# A nanobody against an SRPBCC family protein

The most distinctive residue of this site was an arginine in a target loop, ringed by the backbone of the nanobody's CDR3. The target, an SRPBCC family protein, also offered a hydrophobic stretch of strands and a neighbouring helix. All structures and binding effects described here were computed, and none was measured.

Target sequence: MGDYRQSITVGVPPALLFSYLADVHNLPKYMPRLTSAEPSGGDKVDVTARIDPEDAPEQDVAGEAWIKVVEDGKSLEWGAAGPHDYHGKLHIGPGDTERNATLVVELHTERTEGDQVDRGLQETLSGIKQAAESR

Starting nanobody: DVQLVESGGGVVQPGGSLRLSCVASGYTFMIVLMGWYRQAPGKEREKVAHIYFDGKIDYADSAKGRFTISRDESKNTVYLQMNSLRPEDTAAYYCRALLFTSPDDYWGQGTLVTVSS

Numbering runs sequentially along each chain rather than following an antibody scheme. In the starting model, binder residues 99, 100 and 102 to 104 hydrogen-bonded through their backbones to that arginine, target R33, and binder D105 formed a salt bridge with it. CDR1 reached the target's helix and strands, while CDR2 lay near target V47 and V61. Each trial mutated the baseline, meaning the best design up to then.

## The CDR1 and CDR3 contacts

With Y27->G/F100->Y, predicted affinity diminished versus the starting design. Binder Y27 in CDR1 had lain against target L107, G120 and L121 and hydrogen-bonded to T124, while F100 in CDR3 had touched target L34 and A49. The mutant could not be placed with confidence. Losing the tyrosine's ring and hydroxyl was a plausible cause, but the two mutations were not separated.

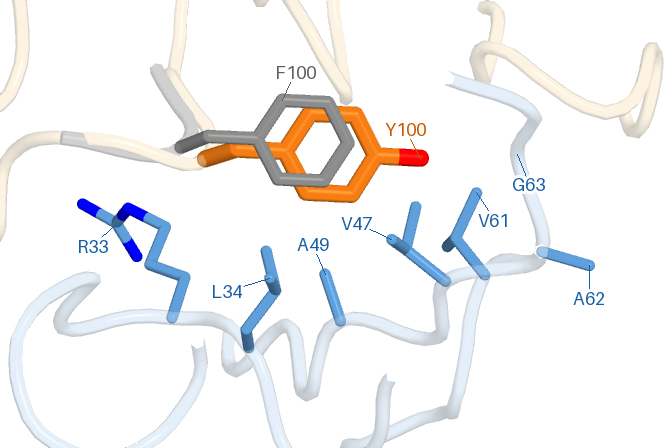
F100->Y near target R33, L34 and A49, with the old side chain gray, the new one orange and target residues blue. Here and below, any dashes link polar atoms that lie close in one sampled model; a bond that most other predictions lack is treated as absent in the text.

Once F29->G was in the sequence, predicted affinity was lower. This CDR1 phenylalanine had nestled among target W78, Y86, H87 and L107, its backbone bonded to Y86. No reliable pose emerged, though glycine would presumably leave that hydrophobic patch uncovered and loosen the loop.

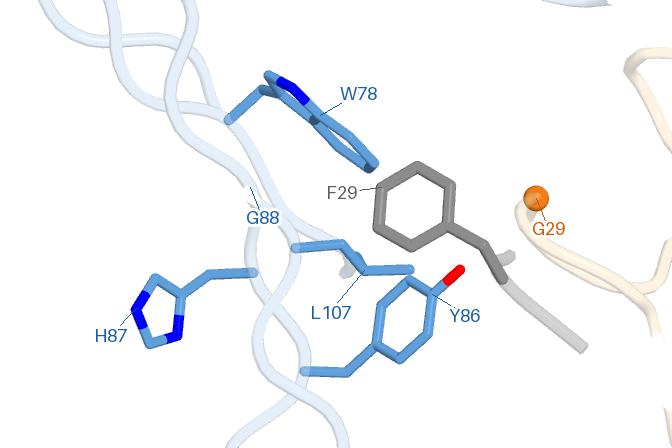
F29->G with target W78, Y86, H87 and L107.

The computed outcome of M30->R/D104->E was negative for binding. Binder M30 in CDR1 had only grazed target W78, G79, A80 and Y86, and D104 in CDR3 had bonded to target R33 through its backbone. The pose became uncertain. A charge beside that largely nonpolar patch may have been costly, but the longer acid could also have contributed.

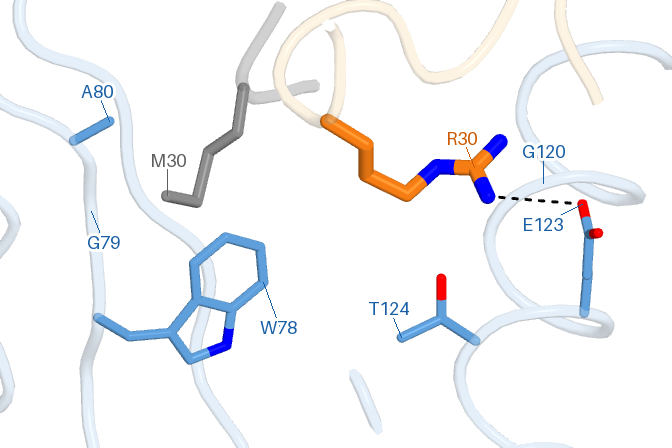
M30->R near target W78, G79 and A80.

With T101->V, predicted binding stayed about where it was, and threonine was retained. Both of these similarly shaped CDR3 side chains rested against target M31, suggesting that the hydroxyl mattered little. Elsewhere, binder V32 and Y52 gained contacts with target V61 and Q59 respectively, while binder F29 lost its bond to Y86 and L33 its contact with I51.

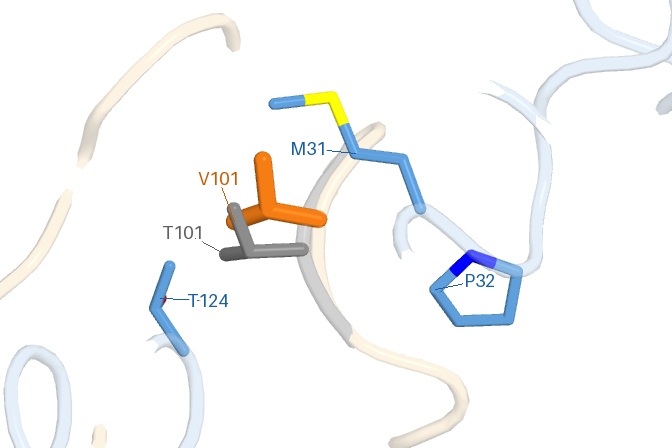
T101->V beside target M31 and P32.

For predicted binding, F29->M/D54->N was highly beneficial, and it became the baseline. Binder M29 kept the contact with target L107 but gave up the ring's other interactions. In CDR2, D54 had merely brushed target V61, A62 and G63, whereas N54 hydrogen-bonded to the backbone of A62. An amide can donate a hydrogen bond as a carboxylate cannot, and flexible methionine may have fitted the patch more easily, but neither could be credited alone. Binder R96 also gained a salt bridge to target D52 and binder D1 reached G120, while F100 left A49.

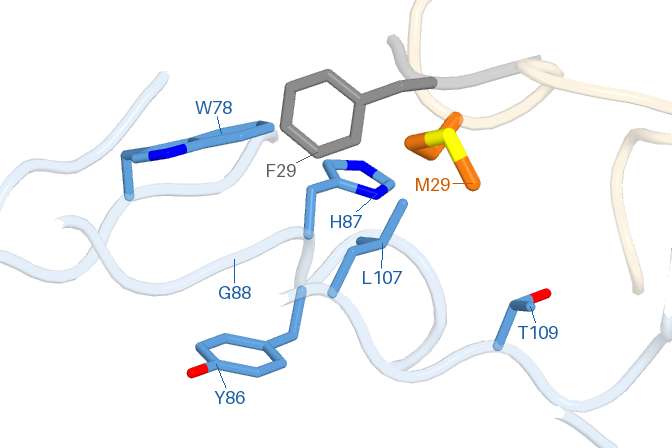
F29->M among target W78, Y86 and L107.

## Around target R33 and I51

Predicted binding went down with L98->K. This CDR3 leucine had lain against target R33 and I51. Lysine hydrogen-bonded to the backbone of target D52, but lost I51 and brought a positive charge close to R33. The salt bridge from binder R96 to D52 also disappeared. Repulsion and that lost bridge probably outweighed the new bond.

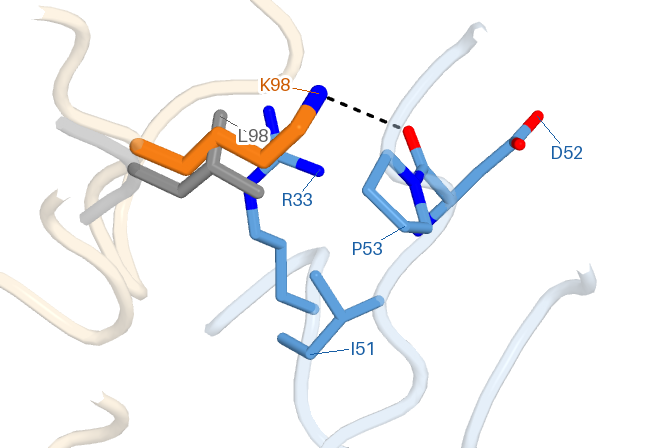
L98->K with target R33, I51 and D52.

L98->A/P103->T improved predicted affinity over the baseline and was carried forward. In CDR3, A98 still touched target R33 but no longer I51, which binder V32 now contacted. T103 preserved proline's contact with target P32 and its backbone bond to R33. Binder S102 gained a hydrogen bond to target E123, although binder R96 came close to the like-charged R33. Less bulk and a freer backbone may have let the loop settle, with each mutation's share unknown.

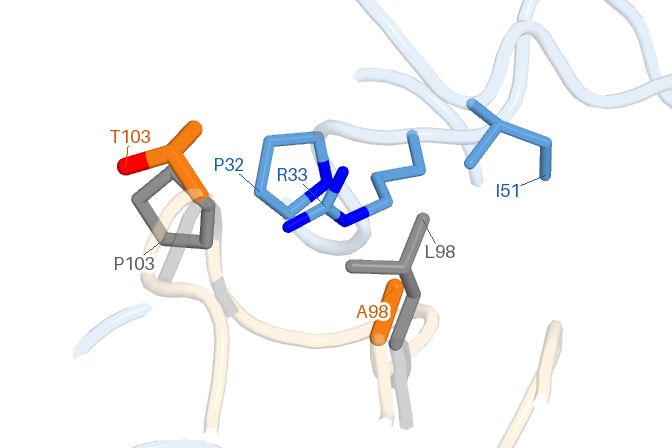
L98->A/P103->T around target P32, R33 and I51.

With L33->M in place, predicted affinity was essentially unchanged, so leucine stayed. Either CDR1 side chain leaned on target I51, and this contact apparently accepted both a branched and an unbranched hydrophobic residue.

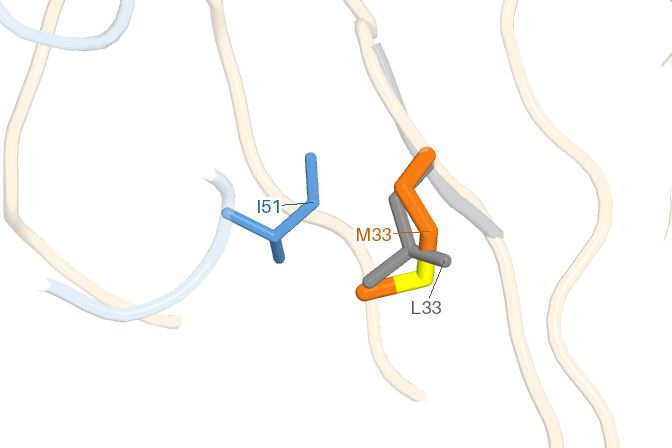
L33->M next to target I51.

L99->D was computed to be strongly negative for binding. The CDR3 leucine had engaged target R33 only through its backbone, yet the mutant had no dependable pose. The contacts did not explain this; the side chain may have supported the loop's own shape.

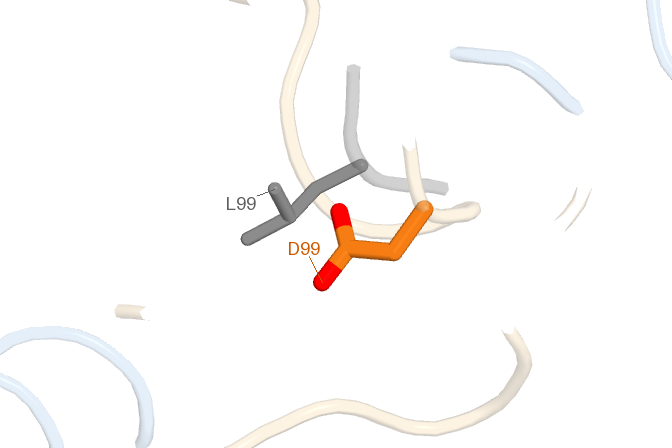
L99->D, with no target residue close enough to be drawn.

## The strand face and adjoining loops

What T28->A did to predicted binding was very little, and it was not adopted. Binder T28 in CDR1 by now only skimmed target Y86, so its side chain seemed dispensable. A28 made a backbone hydrogen bond to target H84, and binder G26 and K75 gained contacts with target E113 and P83 respectively, without net benefit.

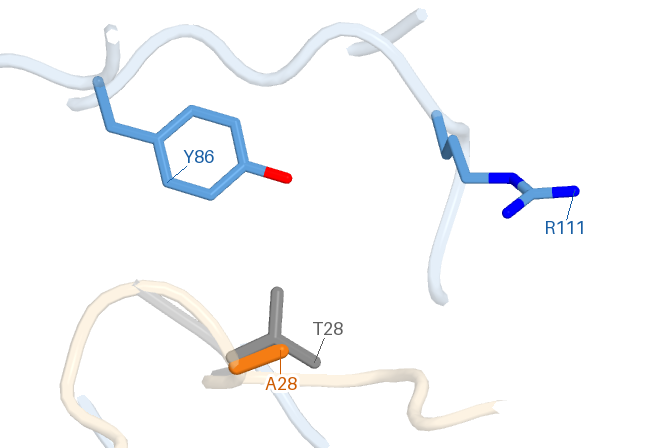
T28->A near target Y86 and R111.

F53->Y/N54->D was very harmful to predicted binding. In CDR2, F53 had covered target V47, V61 and G63, but tyrosine kept only G63. D54 still touched target V61 and bonded to the A62 backbone, so the loss was not simply a missing hydrogen bond. Reduced hydrophobic contact, a charge against the strand, or both could have been responsible.

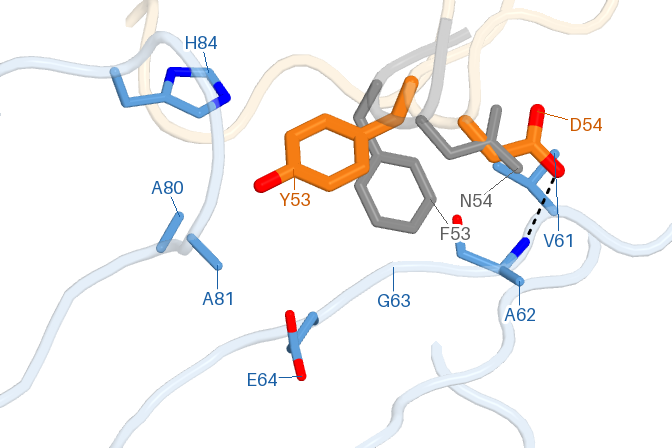
F53->Y/N54->D with target V61, A62 and G63.

As for L99->Y, predicted binding fell sharply. The backbone bond to target R33 survived and binder M29 reached target W78, but binder T101 lost target M31, S102 lost E123 and D1 lost G120. With both a small acid and a large aromatic faring badly, leucine's likely role was to hold CDR3 in shape.

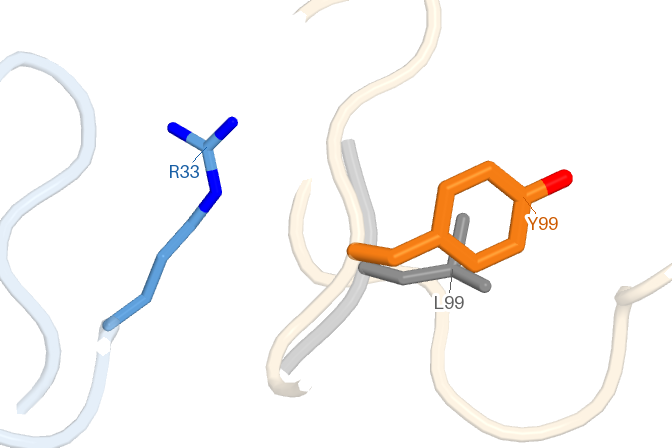
L99->Y beside target R33.

## The helix and the flanking CDR3 loop

G26->S/Y27->A left predicted affinity far below the baseline. In CDR1, G26 had made a backbone bond to target T112, whereas serine touched Q116 instead. Y27 had rested on target G120 and L121 and bonded to T124, but alanine scarcely reached V117. Binder D1 and S102 lost their helix contacts too. Removing the ring looked costly, although replacing a flexible glycine may have added to the damage.

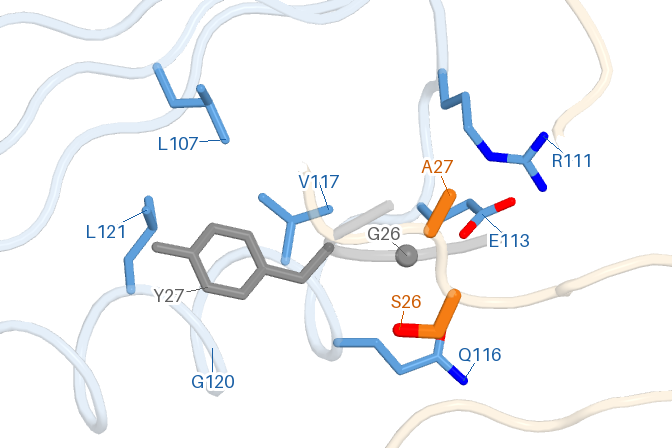
G26->S/Y27->A along target Q116, V117, G120 and L121.

Once T28->P/S102->D was introduced, predicted affinity was much lower. Proline made only slight contact with target Y86 and T109, little different from threonine. In CDR3, D102 kept the backbone bond to target R33 but replaced serine's hydrogen bond to target E123 with two acids in close proximity. That repulsion was a likely contributor, though proline may also have strained CDR1.

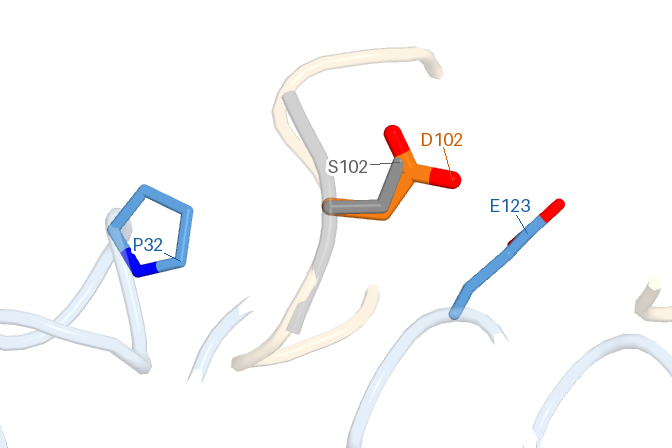
S102->D near target P32 and E123.

The computed effect of Y27->W on binding was negative. Tryptophan spread more widely, over target L107, V117, G120 and L121, but lost the hydrogen bond to T124, and binder S102 lost its bond to target E123. Extra hydrophobic surface apparently did not make up for tyrosine's fit and hydroxyl.

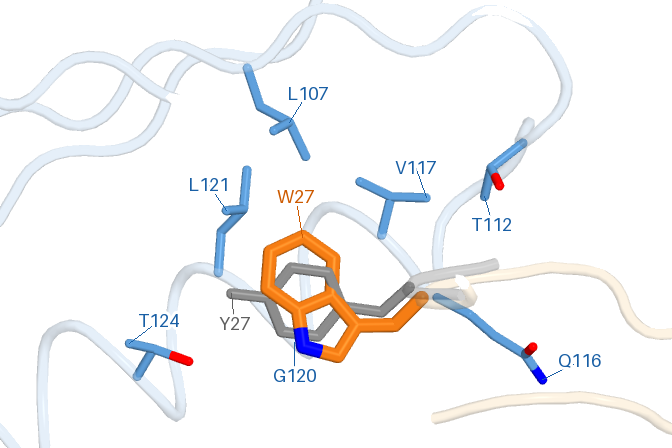
Y27->W against target L107, V117, G120, L121 and T124.

With Y52->I/F100->D, predicted binding dropped steeply. In CDR2, isoleucine kept target V61 but lost tyrosine's contact with I51. D100 retained the backbone bond to target R33 and the contact with L34, and added M31, putting a short acid against hydrophobic side chains. The whole pose shifted, drawing binder Y27 off target G120 and L121. Either mutation could have triggered the movement.

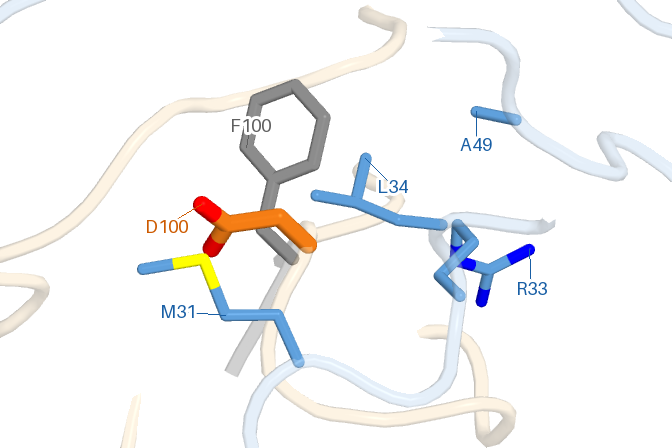
F100->D among target M31, R33 and L34.

Y27->L/Y52->H was harmful to predicted binding. Binder L27 still lay on target G120 and L121 but could not bond to T124, while H52 preserved the contacts with target I51 and V61. Binder D1 and S102 again left the helix. The result agreed with a preference for tyrosine at 27, although the more polar histidine was not tested alone.

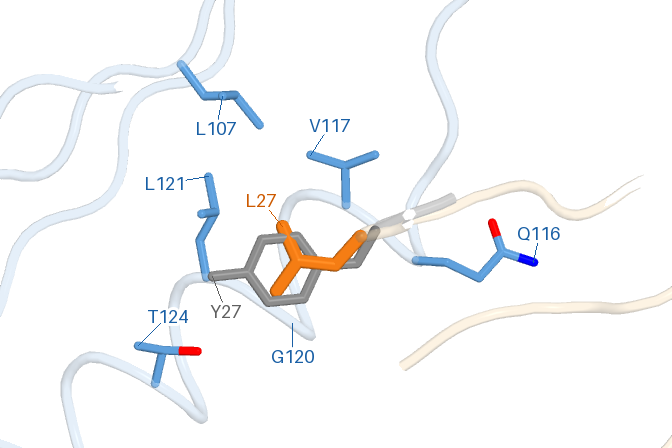
Y27->L beside target G120, L121 and T124.

Predicted binding went up with F100->R, which became the baseline. Arginine kept the backbone-to-backbone bond with target R33 and the contact with L34, and also reached M31, while binder F53 gained target A49. Aspartate had made the same local contacts, so these alone did not explain the gain. Arginine's long aliphatic stem may have lain along the hydrophobic residues while keeping its charge clear of them.

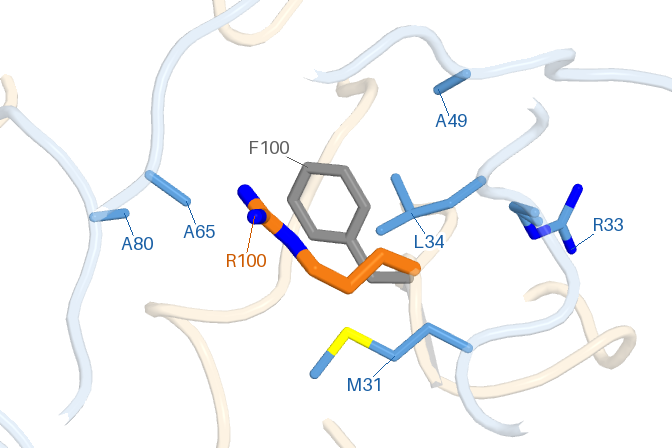
F100->R with target M31, R33, L34 and A49.

## The assembled interface

The best design overall carried F29->M/D54->N/L98->A/F100->R/P103->T. Its predicted binding was far better than that of the starting nanobody, and its interface was modelled with confidence.

Final nanobody: DVQLVESGGGVVQPGGSLRLSCVASGYTMMIVLMGWYRQAPGKEREKVAHIYFNGKIDYADSAKGRFTISRDESKNTVYLQMNSLRPEDTAAYYCRAALRTSTDDYWGQGTLVTVSS

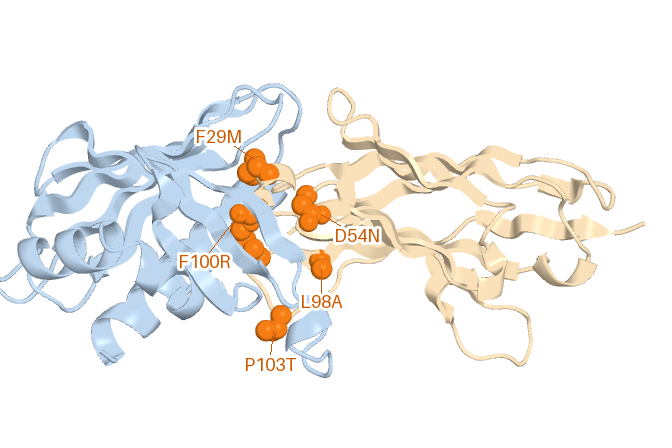
The whole final complex, with the target pale blue, the binder pale orange and side chains that differ from the start as orange spheres.

Around target R33, the predictions favored a CDR3 that offered backbone hydrogen bonds and a salt bridge from binder D105. They favored leucine at binder position 99, probably for loop shape, and arginine at 100 against target M31 and L34. Alanine at 98 and threonine at 103 did well as a pair.

At the helix, they favored binder Y27, with its ring on target G120 and L121 and its hydroxyl available to T124. On the strands, they favored hydrophobic cover from binder M29 at target L107, Y52 at I51 and V61, and F53 at V47 and V61, with neutral N54 beside the A62 backbone. Modest swaps at binder positions 28, 33 and 101 made little predicted difference.

The clearest things to avoid, each predicted to weaken binding on its own, were tryptophan at binder position 27, glycine at 29, lysine at 98, and aspartate or tyrosine at 99. Paired mutations also argued, less directly, against small residues at 27 and against aspartate at 54, at 100, or at 102 next to target E123.